# Substitutions in a nanobody against a DUF7793 protein

The target is a DUF7793 domain-containing protein from Flavobacteriaceae.

Target sequence: MTSEKDIIQFDRAKLWTENGILFCQIRNTNVNLNLEIETLDNYINAVVKLCNGKPMPFLIDLRSSQGTILNPAAKLLAGNNDLKKLRLSEAFIINSIKMKLLINSYKRIFEPVTPFQIFDNLKDGLEYCIKIKNDYYDGER

Starting nanobody, numbered sequentially: QVQLVESGGGLVQAEGSLRLSCLVSGDISNVISMGWYRQAPGKQREFVARIFYKNPPQYADSVRGRFTISKDNSKKTLYLQMGSLQPEDTAVYYCRLLASEYYWGQGTQVTVSS

Predicted starting complex, target first:
């Protein structure tokens, strides 16, 4: 029996839930286009709707992303109270050293609380998220 | 790498108390949860207590009210205070930590005599 996916598609991002994991795929191929606060606010609203009050591990696929995040947007992402309740952990999927440095800087400067790991492939990131979902929800009694 | 070493097990009479300790070494910067599990002879390993990094402690129904899990971040130590011990609590007790992977200690024997 398969469950239906809830998907919210934006011009440069796709967000959905599957099996208790929140997936966020960012596709920004323009190095000069930075993540702005208005765009991030729309993504946050989509995450909140998709999670529907259920805390989840987040899998954030940045392999097709080349931009950066400006300080106001970084502060919004880090400080949003709904996200703080919903994000159990973050798995970042990357394919470049530049993105690794960006993530580590963001985590150190703005959001050091949420546990995270950086992966170079989807499979390892998904396994990480499944472990955390199971630890939080499934019947370890 | 993370390593876990349990201590504090032993032989105790029914209604007695023990405190288990789990010393954590290695990088703990991204710990998700820490907990205690136990395995009695011939049985499957079972959950006892857990601290998820941002939530109150969680307990198995069989130990709620008798056991208390706590941690001391400065000493990198997880504790299990066990009170009102019964023979059914006899088991090897394991410390577990979840970060990027699951990490388990070697276990410490707790034996409760009647």

All structures and changes in binding described here are computed predictions, not measurements.

## Y53F

Y53F, in CDR2, is predicted to be very harmful relative to the starting nanobody, which remains the baseline. Binder Tyr53 rests against target Pro115 and hydrogen-bonds to the backbone of target Leu88, whereas the mutant cannot be placed reliably. Phenylalanine lacks only the hydroxyl, suggesting that this site needs a polar group as well as a ring.

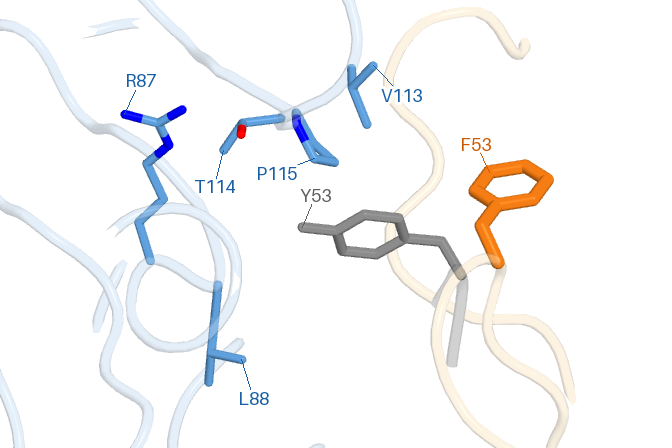
Y53F laid onto the baseline pose near target Leu88 and Pro115, with the old side chain gray, the new one orange and target residues blue. Each close-up shows one of several predicted models, with close polar atoms joined by dashes; the discussion ignores those that don't recur across predictions.

## I32V

The CDR1 substitution I32V is computed to be favorable and enters the baseline. Valine keeps isoleucine's nonpolar contacts with target Pro115 and Ile132, and binder Asn55 now meets target Tyr136. The smaller branched side chain may let the neighboring loops settle more closely.

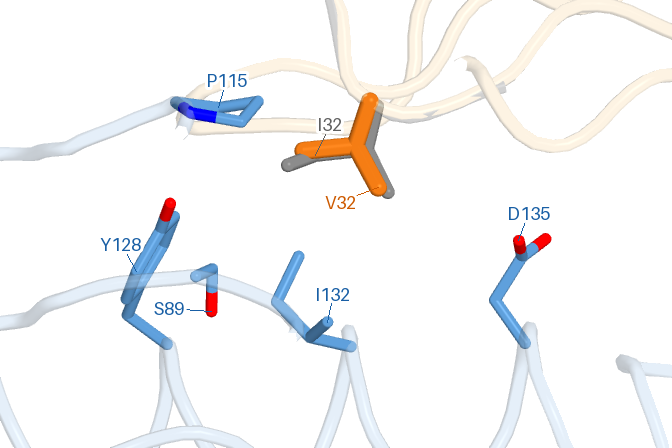
I32V beside target Pro115 and Ile132.

## L98P+S100E

In CDR3, L98P+S100E is computed to be strongly unfavorable and is dropped. In the baseline, Leu98 lies against target Ile132 and Asp135, while Ser100 touches target Gln117 and donates or accepts a backbone hydrogen bond with target Lys131. The mutant has no dependable pose. Proline may distort the loop, but its effect cannot be separated from the added charge.

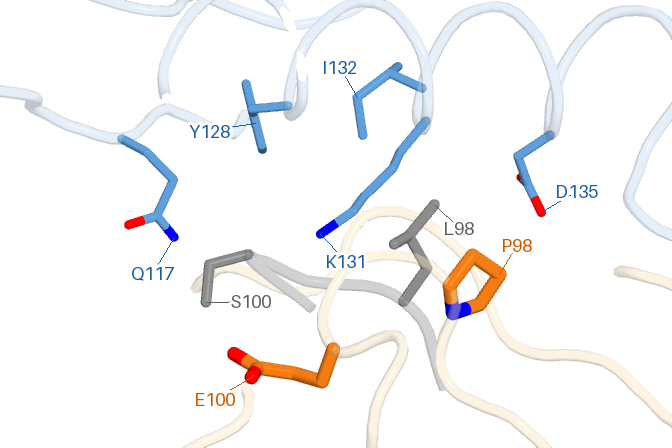
L98P+S100E laid onto the baseline pose, with target Gln117, Lys131, Ile132 and Asp135.

## Y53W+Y102K

Y53W+Y102K is predicted to be very harmful, so the baseline stands. Binder Tyr53 contacts target Leu88 and Pro115, and Tyr102 in CDR3 leans on target Lys131; the mutant's placement is uncertain. Tryptophan may be too bulky, or the new lysine may repel target Lys131.

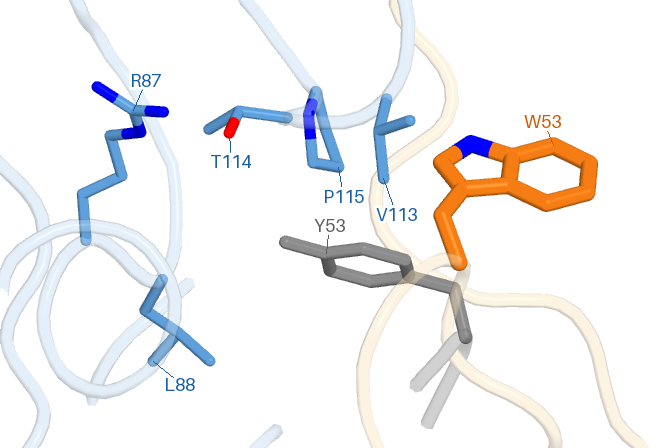
Y53W near target Leu88, Val113 and Pro115.

## V31S+R96K

The mutant V31S+R96K is computed to be highly unfavorable and is discarded. Val31 in CDR1 only grazes target Pro115, whereas Arg96 in CDR3 forms a salt bridge with target Asp135. No trustworthy complex emerges after the change. Lysine keeps the charge but lacks arginine's reach and forked hydrogen-bonding group, a plausible cause that this pair does not isolate.

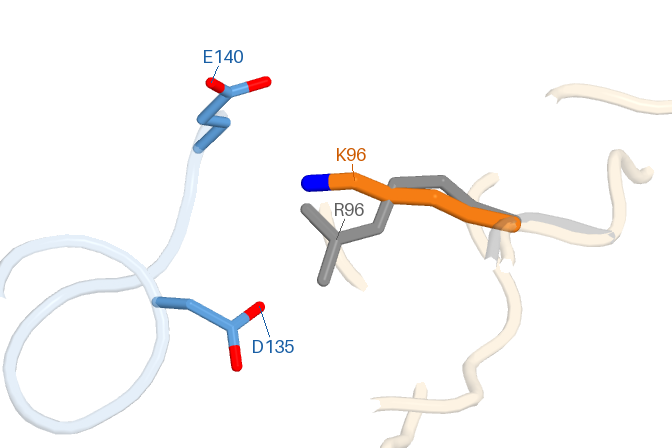
R96K laid onto the baseline pose, with target Asp135 and Glu140.

## F52L+E101Y

Together, F52L+E101Y are predicted to do substantial harm, and neither is kept. Phe52 in CDR2 sits against a hydrophobic patch of target Leu88, Ile132 and Tyr136, while Glu101 in CDR3 scarcely reaches target Lys131 in this baseline. The mutant's position is unresolved, perhaps because leucine covers the patch less well than an aromatic ring.

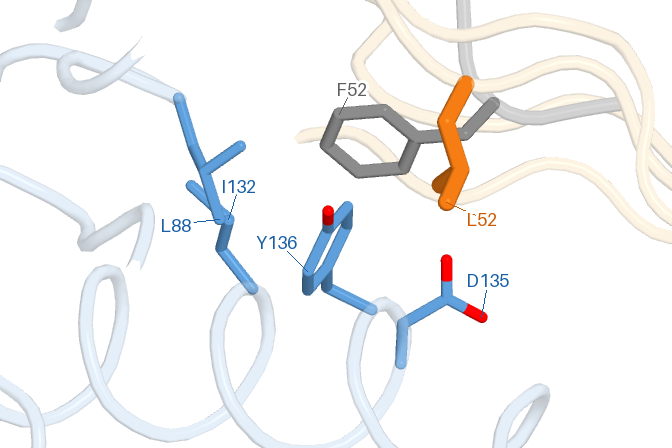
F52L among target Leu88, Ile132 and Tyr136.

## A99R

A99R, in CDR3, is predicted to be helpful and joins I32V in the baseline. Alanine makes only glancing contact with target Tyr128 and Ile132. Arginine does likewise and also brushes target Gln117, so the contacts do not explain the gain.

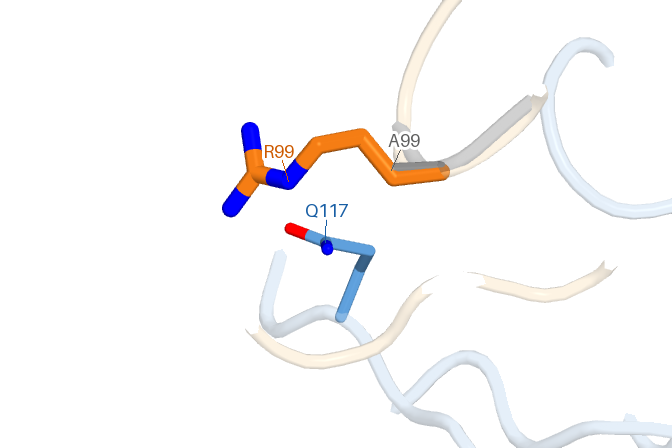
A99R beside target Gln117.

## S33N+Y53S+R96L

Spanning all three CDRs, S33N+Y53S+R96L is computed to be strongly unfavorable and is set aside. The nanobody adopts a different pose. Binder Ser33 and Arg96 both engage target Asp135 in the baseline, but Asn33 merely skims target Val113 and Pro115, and Leu96 rests on that valine. Binder residue 53 leaves target Leu88 to hydrogen-bond with target Lys131 and Asp135. These new bonds apparently cannot replace the original network.

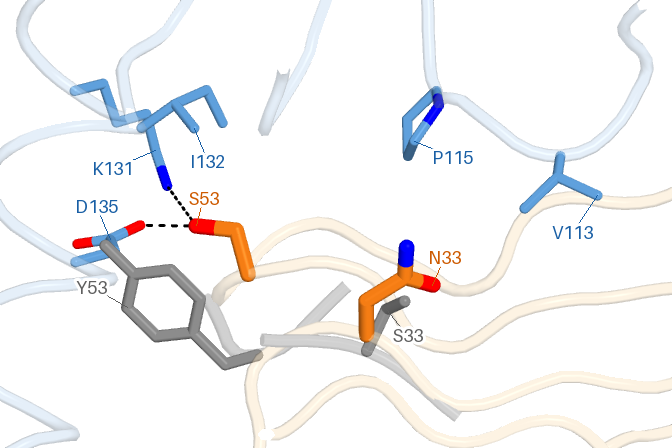
Y53S and S33N, with the old binder laid onto the new pose, near target Val113, Pro115, Lys131 and Asp135.

## S100T

For S100T, in CDR3, the computed effect is unfavorable, and serine stays. Threonine preserves the contact with target Gln117, adds a hydrogen bond to it, and bonds through its backbone to target Lys131. However, binder Phe52 trades target Leu88 and Ile132 for Asp135. The lost hydrophobic packing may outweigh the local polar gains.

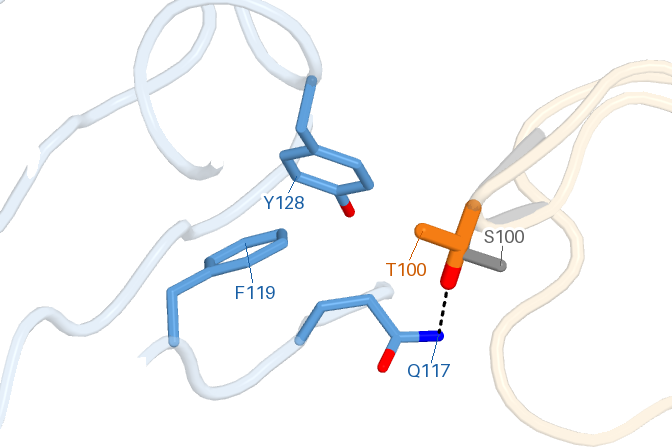
S100T with target Gln117, Phe119 and Tyr128.

## L98I

L98I is predicted to be harmless but of no clear benefit, so the baseline keeps leucine. Binder Leu98 contacts target Lys131, Ile132 and Asp135, and isoleucine retains only the last. This CDR3 position seems to tolerate a differently branched aliphatic side chain of the same size.

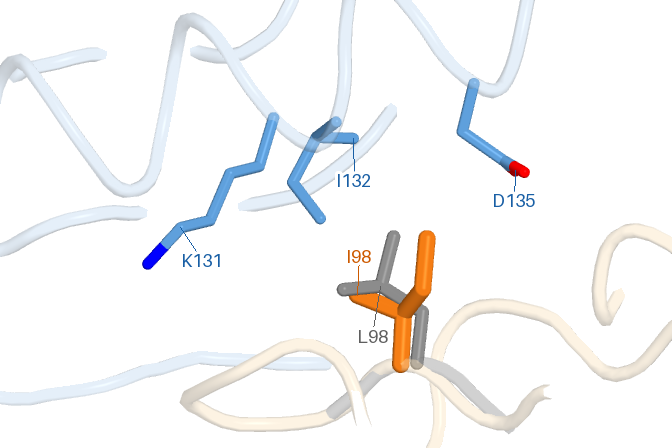
L98I beside target Lys131, Ile132 and Asp135.

## N55L+S100V+E101W

The combination N55L+S100V+E101W is computed to be very unfavorable and is not retained. In CDR2, Leu55 packs against target Tyr136, which asparagine only grazes, and in CDR3, Val100 keeps contact with target Gln117. However, Trp101 gives up glutamate's salt bridge to target Lys131, and binder Lys54 loses its hydrogen bonds to the backbone of target Lys84 and Arg87. Added nonpolar surface seems a poor exchange for these polar links.

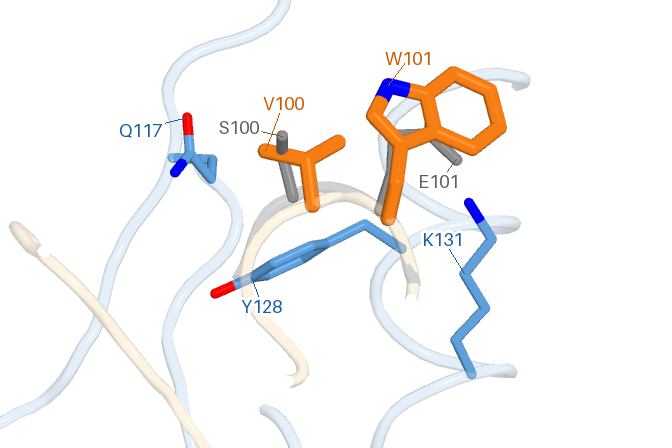
S100V and E101W with target Gln117, Tyr128 and Lys131.

## Q58K+E101D

Q58K+E101D is predicted to be helpful, and both substitutions are carried forward. In CDR2, Gln58 hardly reaches target Tyr136, whereas Lys58 forms a salt bridge with target Glu140. In CDR3, the shorter Asp101 preserves the bridge to target Lys131. Binder Arg50 also gains a hydrogen bond to the backbone of target Tyr136. Better charge pairing is a likely explanation, although neither substitution is tested alone.

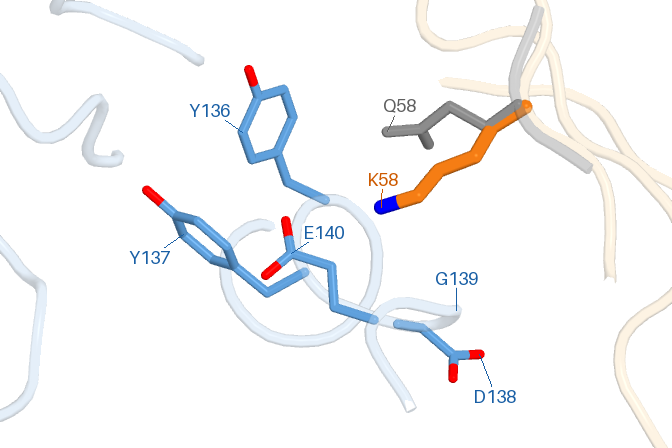
Q58K near target Tyr136 and Glu140.

## Y53R+R96M+L98Y

With Y53R+R96M+L98Y, the predicted harm is large and the baseline is unchanged. The mutant has no reliable pose, leaving only the old contacts as clues. It removes the binder ring lying against target Leu88 and Val113 through Pro115, neutralizes the salt-bridge partner of target Asp135, and adds bulk beside target Ile132. Any of these could contribute.

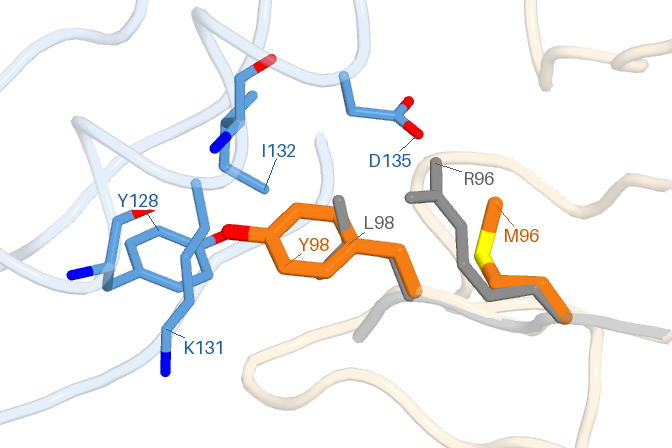
L98Y and R96M laid onto the baseline pose, with target Lys131, Ile132 and Asp135.

## N30D+Y53K+R99W

N30D+Y53K+R99W is computed to be highly unfavorable and is dropped. In the baseline, Asn30 in CDR1 touches target Pro115 and hydrogen-bonds to the backbone of target Phe116, Tyr53 bonds to target Leu88, and Arg99 is peripheral. The mutant cannot be positioned with confidence. Aspartate lacks asparagine's donor group and lysine lacks tyrosine's ring, either of which may matter, as may tryptophan's bulk.

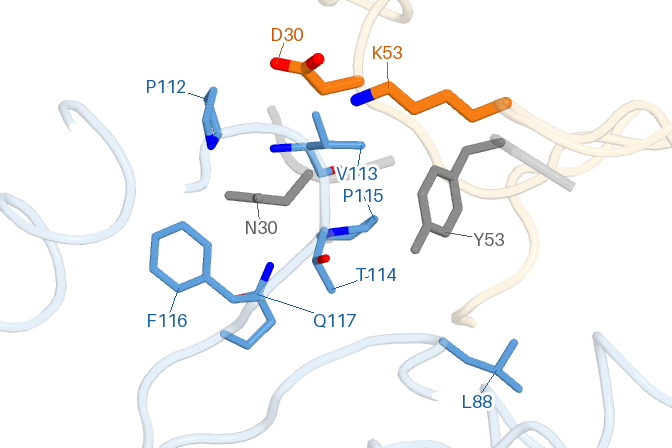
Y53K and N30D laid onto the baseline pose, with target Leu88, Pro115 and Phe116.

## S100G

The substitution S100G is predicted to be very harmful, so serine remains. Binder Ser100 rests on target Gln117, which glycine only brushes, and binder Leu98 loses contact with target Lys131. Removing the side chain probably costs packing and may also loosen CDR3.

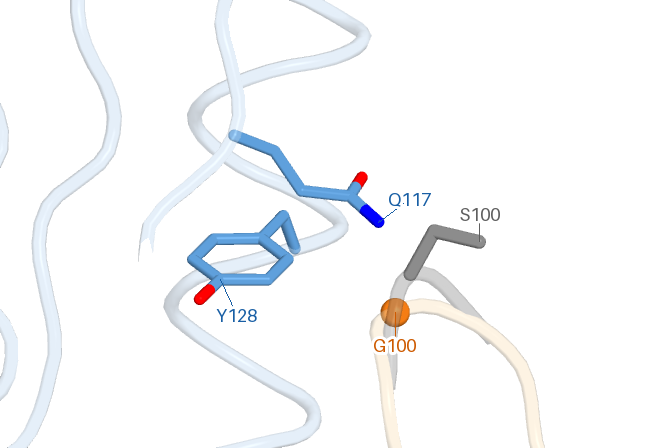
S100G beside target Gln117 and Tyr128.

## Y53H+N55R+S100R

The mutant Y53H+N55R+S100R is computed to be favorable and becomes the baseline. Binder His53 keeps a ring against target Val113 and Pro115, and its hydrogen bond goes to the backbone of Val113 instead of Leu88. Where Asn55 only grazes target Tyr136, Arg55 packs against it and bonds to the backbone of target Lys84, Lys85 and Arg87. Binder Lys54 releases that stretch and contacts target Val113.

In CDR3, Arg100 keeps serine's contact with target Gln117, extends to target Phe119 and forms a salt bridge with target Asp124. Long, cationic donors suit backbone carbonyls and carboxylates, but the gain cannot be assigned to any one substitution.

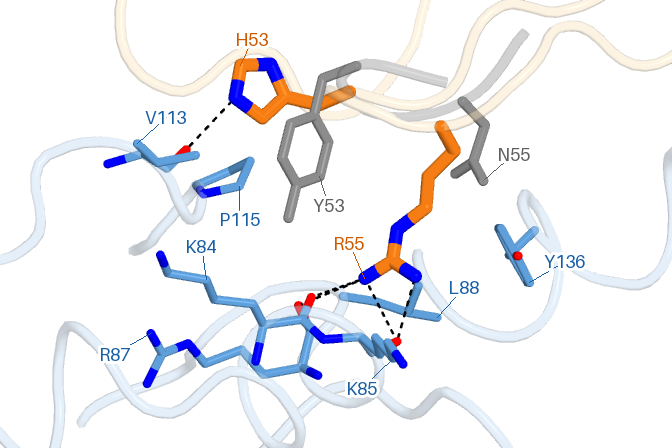
Y53H and N55R with target Lys84, Lys85, Arg87, Val113, Pro115 and Tyr136.

## The resulting design and what the target favors

The best design, I32V+Y53H+N55R+Q58K+A99R+S100R+E101D, is predicted to bind far better than the starting nanobody, with a confidently modelled interface.

Final sequence: QVQLVESGGGLVQAEGSLRLSCLVSGDISNVVSMGWYRQAPGKQREFVARIFHKRPPKYADSVRGRFTISKDNSKKTLYLQMGSLQPEDTAVYYCRLLRRDYYWGQGTQVTVSS

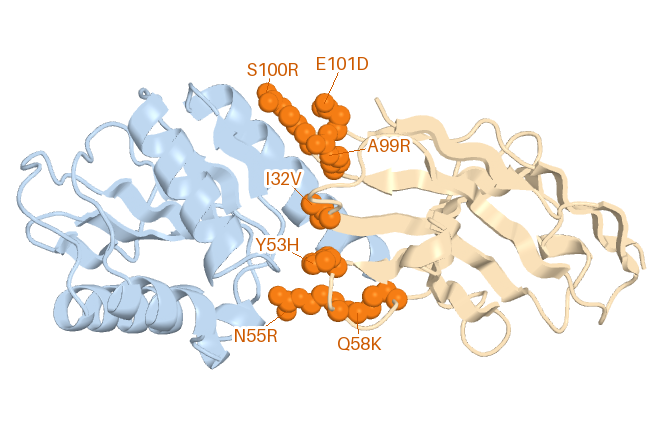
The whole final complex, with the target pale blue, the binder pale orange and side chains that differ from the start as orange spheres.

The predictions favor a binder that surrounds target Asp135 with polar partners, namely Ser33, Arg50 and Arg96. Beside these, they favor covering target Leu88, Pro115, Ile132 and Tyr136 with an aromatic residue at binder position 52, a small branched one at 32, and leucine or isoleucine nearby at 98. The target's backbone is met by an amide at binder position 30, a hydrogen-bonding ring such as tyrosine or histidine at 53, and arginine at 55. Complementary charges complete the interface, pairing binder Lys58, Arg100 and Asp101 with target Glu140, Asp124 and Lys131, respectively.

The predictions disfavor phenylalanine at binder position 53 and glycine or threonine at 100. Replacing binder Phe52 or Arg96, putting proline or tyrosine at 98, or exchanging the acid at 101 for an aromatic residue also looks risky, although that evidence comes only from combined substitutions.